# Designing a minibinder against a Synergistaceae outer membrane efflux protein

Target, an outer membrane efflux protein from a Synergistaceae bacterium (possibly a single domain of it): MLEQDKIALEQKELDVKSEVETAWAEIESTLQHLKASEKALELAKESLRLAEVGFREGVTPQLDLLNAQTSLTSARLDHARSQYNHLLTIVALKVTEGTVIEWTGERR

Starting design, a 68-residue minibinder: SPSSPAARRARERRILRYLLEVAEEGEAAIEGLPPIPPGFDLPDDEAEDAYFDELARRADERERRLAA

Modelled complex:
Amino acid sequence: MLEQDKIALEQKELDVKSEVETAWAEIESTLQHLKASEKALELAKESLRLAEVGFREGVTPQLDLLNAQTSLTSARLDHARSQYNHLLTIVALKVTEGTVIEWTGERR
Amino acid sequence: SPSSPAARRARERRILRYLLEVAEEGEAAIEGLPPIPPGFDLPDDEAEDAYFDELARRADERERRLAA
């Protein structure tokens, strides 16, 4: 094997390792975002419930009810996006692991 | 579960492409994805297999719809 071929192989191995490490970091990051979005969604649901009760009892302005409804809609969308992003990072890791197996000839 | 390593890798690549295309279709498509099961954050062969089988099914249906 020529020395340049050995150096190229070593660089490829480092590139693959970096890609896998990046994929795991993205999984952790998107998991934390997903957890935060779940809590935000729960809080938005409770805020809407309280605003609905207050509006029916005449102690909450209609604008506050509308704001709570709008916040819930935003929190639902943010939560759906957070689930998508987390799922995407999981699938991307699986594809990356499959590429490593094909490249090295090893099975995981 | 897929019957061979090559079939498993092909399924994973189809699912990845499907997810990327879902995002391009818009927010309603993202909201329509099946919810991630509880505890689904690291490899778990059975729960992940069932969820990914469903995603693969949806990917195949989409490809057939677009090919028609």

The site was a helical surface of the target, with a largely hydrophobic middle (Y84, L87, L88, I90, V91, V95) and charged residues around it (R81, K94, E102). The starting binder met it with three helices and a loop. All structures and binding effects described here were computed, and none was measured in a laboratory.

At each step, a script made swaps in the parent sequence, meaning the best design so far. Swaps always refer to binder residues.

## E12A/Y18F

In helix 1, E12 lay against target K94, while Y18 had no steady target contact. Swapping the pair was predicted to be neutral, and the parent sequence stayed. A12 still touched target K94 and also reached V95, and F18 remained out of contact. The glutamate's charge therefore seemed dispensable.

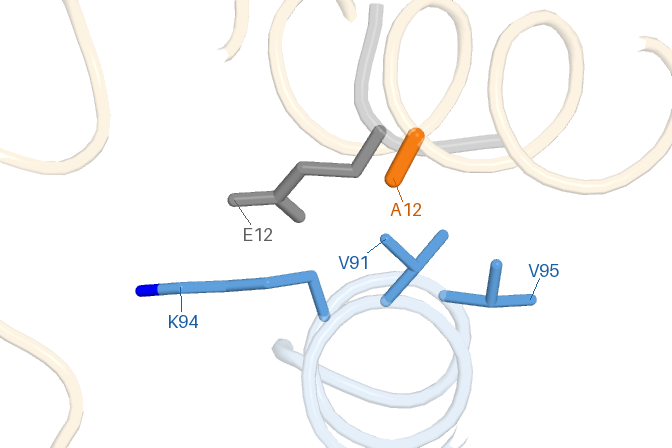
E12A beside target V91, K94 and V95, with the old side chain in gray, the new one in orange and target residues in blue. Throughout, dashed lines are the polar contacts of just the one model drawn; the text counts only contacts that most of the models share.

## L20V/E27R/F52M

L20 in helix 1 grazed target Y84 and L88. E27 in helix 2 touched target L77 and formed a salt bridge with R81, and F52 in helix 3 rested on target V91 and K94. Predicted binding was far weaker, and the swaps were dropped. The variant could not be placed with confidence. An arginine facing target R81 may have been repelled, though lost aromatic packing could also have contributed.

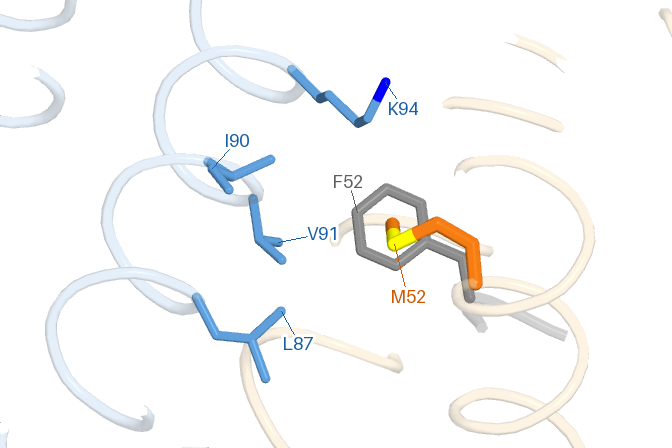
F52M near target L87, I90, V91 and K94.

## L16Q/E27L/F52Y

This step changed L16, which sat on target V91 and V95, along with the salt-bridging E27 and the aromatic F52. The combination was predicted to impair binding severely and was discarded. No reliable binding mode emerged. Plausibly, adding polar groups to a hydrophobic patch while removing the partner of target R81 cost too much.

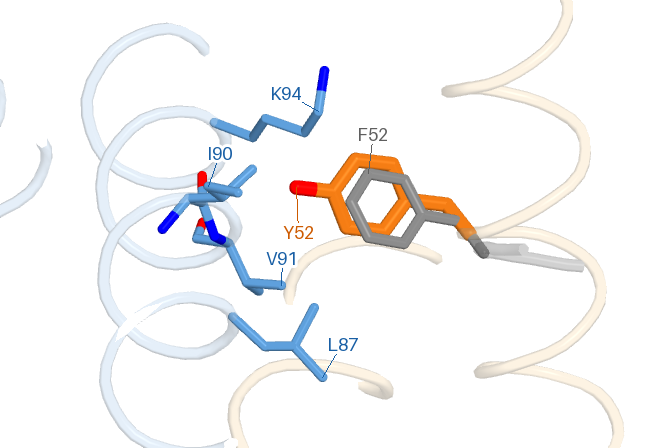
F52Y overlaid on the parent's pose, with target L87, I90, V91 and K94.

## P5Y/E48Y/L55V

P5 in helix 1 had no steady contact. In helix 3, E48 formed a salt bridge with target K94, and L55 leaned on target L87. The modelled interface deteriorated sharply, so the parent sequence stood. The variant's position was uncertain, but tyrosine cannot replace the charge pair, and valine is both shorter than leucine and less suited to a helix.

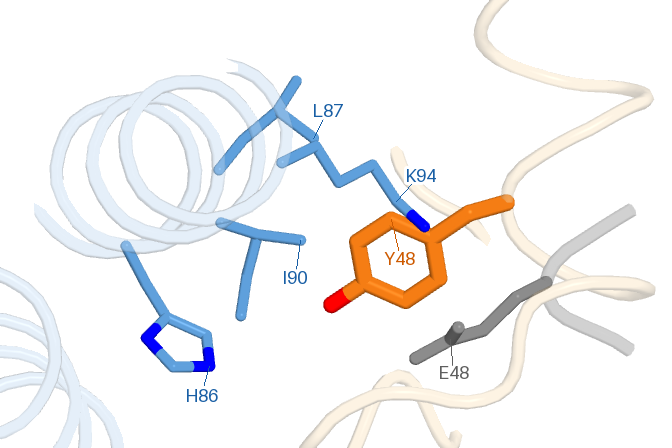
E48Y near target H86, L87, I90 and K94.

## E27F/I36P/A67L

Alongside E27, the partner of target R81, this step altered the non-contacting A67 in helix 3 and I36 in the loop. I36 touched target Q83 and L87 and made a backbone hydrogen bond to Q83. The set was predicted to be strongly deleterious and was rejected. F27 lay against target R81 without a salt bridge, P36 only brushed Q83, and L67 made no steady contact. Proline lacks a backbone NH and restricts loop shape, either of which could explain the missing hydrogen bond.

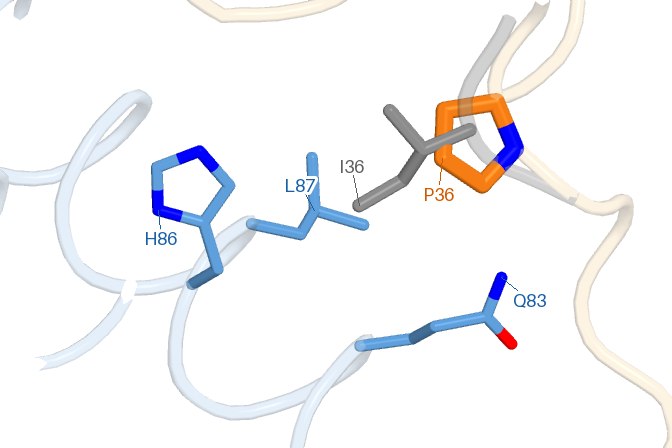
I36P with target Q83, H86 and L87.

## E27F/E48M/F52L

E27 and E48 paired with target R81 and K94, and F52 covered target V91 and K94. With all three replaced, predicted binding was weaker, and nothing was carried forward. F27 settled on target R76, L77 and A80, M48 touched I90, and L52 kept K94 but lost V91. The binder's I36 also lost its hydrogen bond to target Q83. The new hydrophobic contacts apparently did not make up for what was removed.

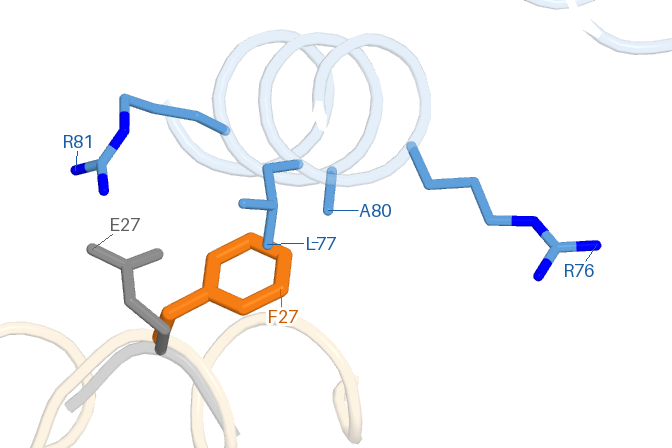
E27F among target R76, L77, A80 and R81.

## E12K/I30Y/F40M

E12 touched target K94, I30 in helix 2 sat on target A80 and Y84, and F40 in the loop met target I90. These swaps were predicted to be very harmful and were set aside. Each new residue kept the old contacts, and Y30 added target R81. Elsewhere, binder L16 gained target A92 and binder L33 gained Y84, but binder I15 left V91 and the I36 hydrogen bond disappeared. The bulky tyrosine may have shifted the binder, and lysine beside target K94 may have added repulsion.

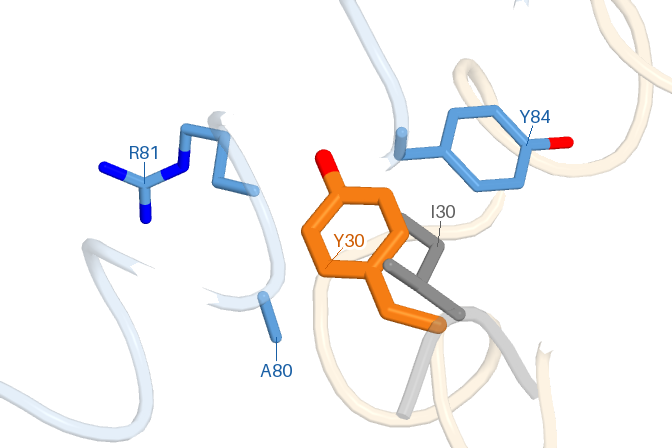
I30Y with target A80, R81 and Y84.

## L20V/F40Y

L20 was in only faint contact with target Y84 and L88, while F40 rested on target I90. The pair was predicted to impair binding and was not kept. V20 just grazed target Y84, and Y40 had no steady contact. The added hydroxyl perhaps suited that hydrophobic spot poorly, although an effect of L20V could not be excluded.

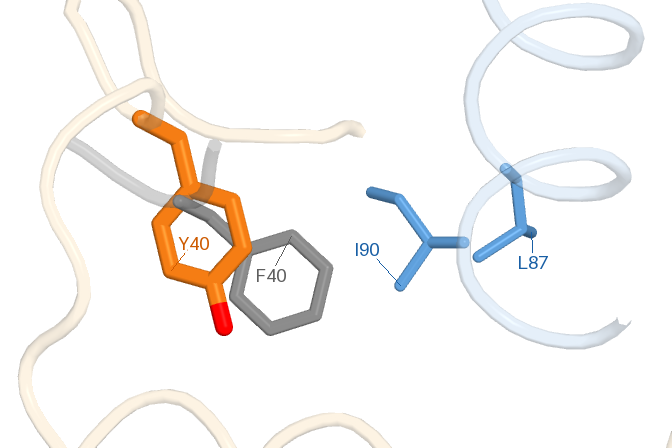
F40Y near target L87 and I90.

## E12A/P43D

The swap of E12, next to target K94, returned with a change at P43, a loop residue without steady contacts. The modelled interface improved, and this variant became the parent sequence. A12 again touched target K94 and V95, binder P5 gained target I101, and D43 stayed out of contact. Since E12A had been neutral alongside Y18F, P43D may have helped indirectly by relaxing the loop, but neither swap was tested alone.

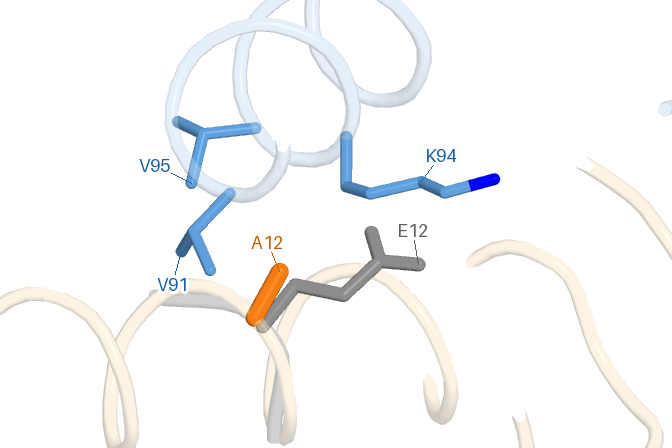
E12A beside target V91, K94 and V95.

## A23G/L42I/E48M

A23 in helix 1 sat against target Y84, L42 in the loop touched target W24, I27 and I90, and E48 paired with target K94. Predicted binding became much weaker, leaving the parent sequence in place. No dependable pose was found. Glycine could have loosened the helix and its fit to target Y84, and methionine could not form the salt bridge.

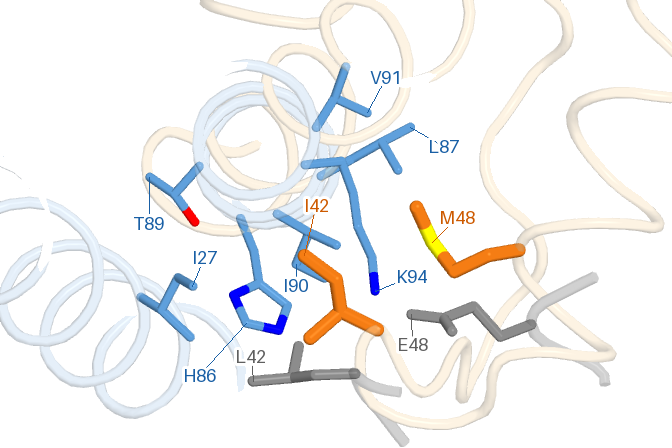
L42I and E48M overlaid on the parent's pose, with target residues including I27, L87, I90 and K94.

## E27D/I36A

E27 engaged target L77 and R81, and I36 held target Q83 through packing and a backbone hydrogen bond. Shortening both was predicted to be deleterious, and the variant was dropped. D27 preserved the contacts, salt bridge included, whereas A36 hardly reached target Q83 and lost the hydrogen bond. That made the loop swap the likelier cause.

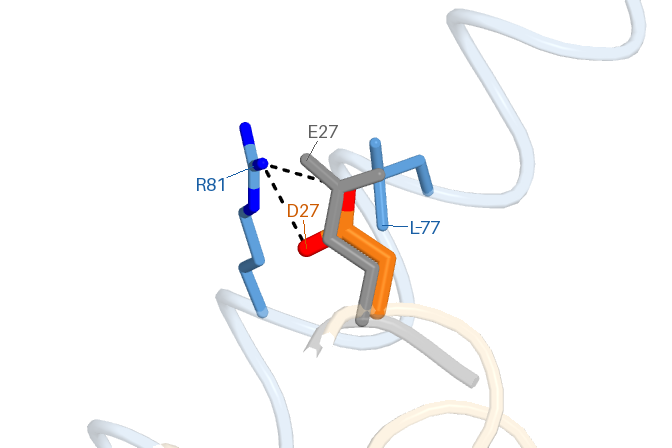
E27D with target L77 and R81.

## E27D/R62H

The same shortening of E27, opposite target L77 and R81, was combined with a swap at R62, a helix 3 residue with no steady contact. This was predicted to be beneficial, and both swaps entered the parent sequence. D27 retained the salt bridge and the contact with target L77, while H62 stayed off the target. The contacts did not explain the gain, but aspartate evidently could serve here, strengthening the case against I36A.

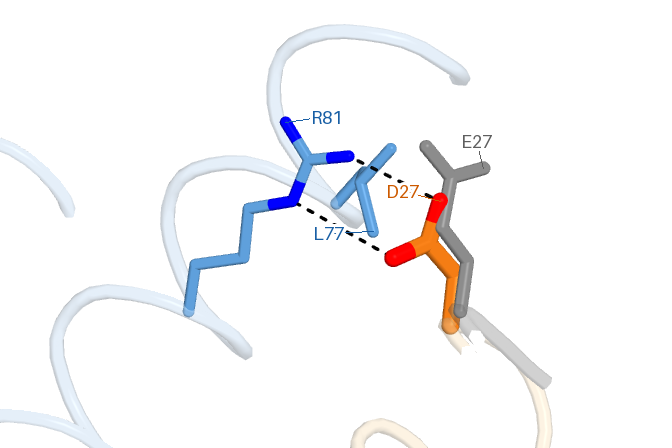
E27D facing target L77 and R81.

## A23V/E31W/E48W

A23 touched target Y84, E31 in helix 2 touched target A80, and E48 was the partner of target K94. Enlarging all three was predicted to be highly harmful, so the parent sequence was retained. The variant had no trustworthy placement. Crowding and the loss of the charge pair were both plausible causes.

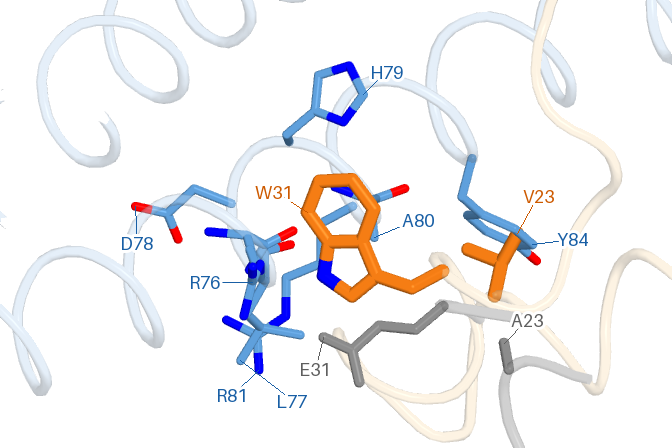
E31W and A23V overlaid on the parent's pose, with target residues including L77, A80, R81 and Y84.

## R9Q/P35D

R9 in helix 1 touched target G98 and formed a salt bridge with E102, while P35 in the loop brushed target Q83. Predicted binding was essentially unchanged, and the swaps were not adopted. Q9 gave up the salt bridge but lay on target V95 and G98, hydrogen bonding to T99 and the V95 backbone. D35 hydrogen bonded to target Q83. The new bonds may have roughly offset the lost charge pair.

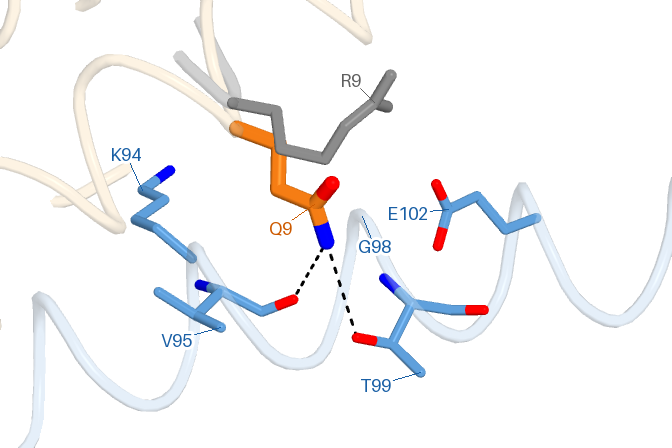
R9Q near target K94, V95, G98, T99 and E102.

## R9H/L42I/R58Q

R9 still engaged target G98 and E102, L42 touched target W24 and I90, and R58 in helix 3 had no steady contact. Predicted binding was stronger, and all three swaps were carried forward. H9 nestled against target V95, G98 and T99, hydrogen bonding to the T99 side chain and the backbone of V95 and T99. I42 added target I27 and a backbone hydrogen bond to K94, while Q58 remained out of contact. A closer fit at 9, 42 or both probably helped, suggesting that A23G or E48M had caused the earlier setback involving L42I.

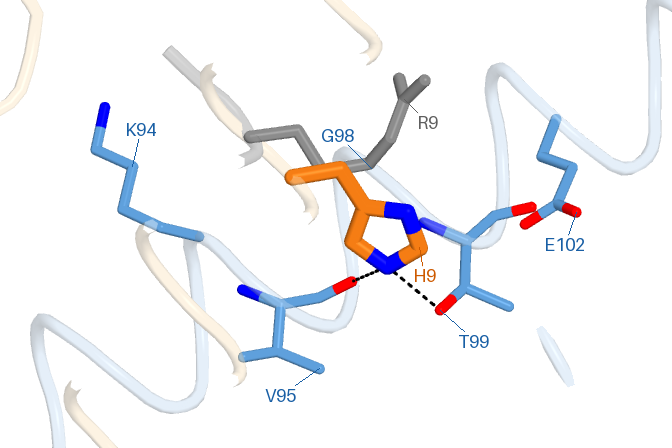
R9H near target K94, V95, G98, T99 and E102.

## P5L/I36W

P5 now rested on target I101, and I36 touched target H86 and L87 while its backbone bonded to Q83. The modelled interface deteriorated markedly, and the swaps were rejected. L5 lost its contact, and W36 kept only target L87. Binder F52 gained target L87, but H9 lost its bond to the target T99 side chain, and A12 and L16 slipped off target V95. Either swap may have displaced helix 1.

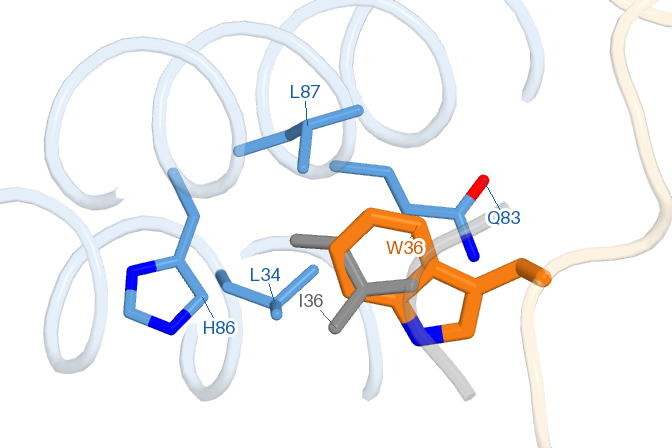
I36W with target L34, Q83, H86 and L87.

## Final design and target preferences

The best design overall carried R9H/E12A/E27D/L42I/P43D/R58Q/R62H: SPSSPAARHARARRILRYLLEVAEEGDAAIEGLPPIPPGFDIDDDEAEDAYFDELARQADEHERRLAA

Its interface was modelled with confidence, and its predicted binding was far stronger than that of the starting design.

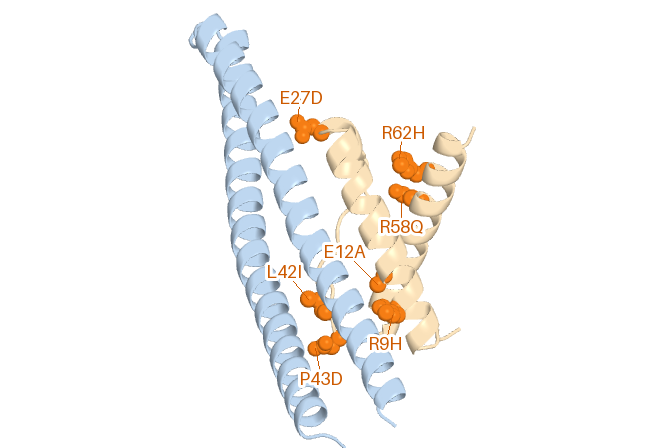
The final complex, with the target in pale blue, the binder in pale orange and side chains that differ from the start as orange spheres.

The predictions favored a snug hydrophobic center. Binder I15, L16, L19, Y51, F52 and L55 covered the target patch of L87, L88, I90, V91 and V95, while a small A23 and an aliphatic I30 fitted against target Y84. In the loop, the preferred residues were I36 at target Q83, H86 and L87, F40 at I90, and I42 at W24, I27 and I90.

Around that center, the predictions favored acids at binder positions 27 and 48, facing target R81 and K94. Alanine sufficed at 12, and a hydrogen-bonding histidine at 9 suited the region of target V95 and T99 without a salt bridge to E102.

Predicted binding fell in every variant that removed the acid at 27 or 48, replaced A23, I36, F40 or F52, or placed a large aromatic at 30 or 31. Because swaps always came in groups, these are patterns to avoid rather than isolated effects of single residues.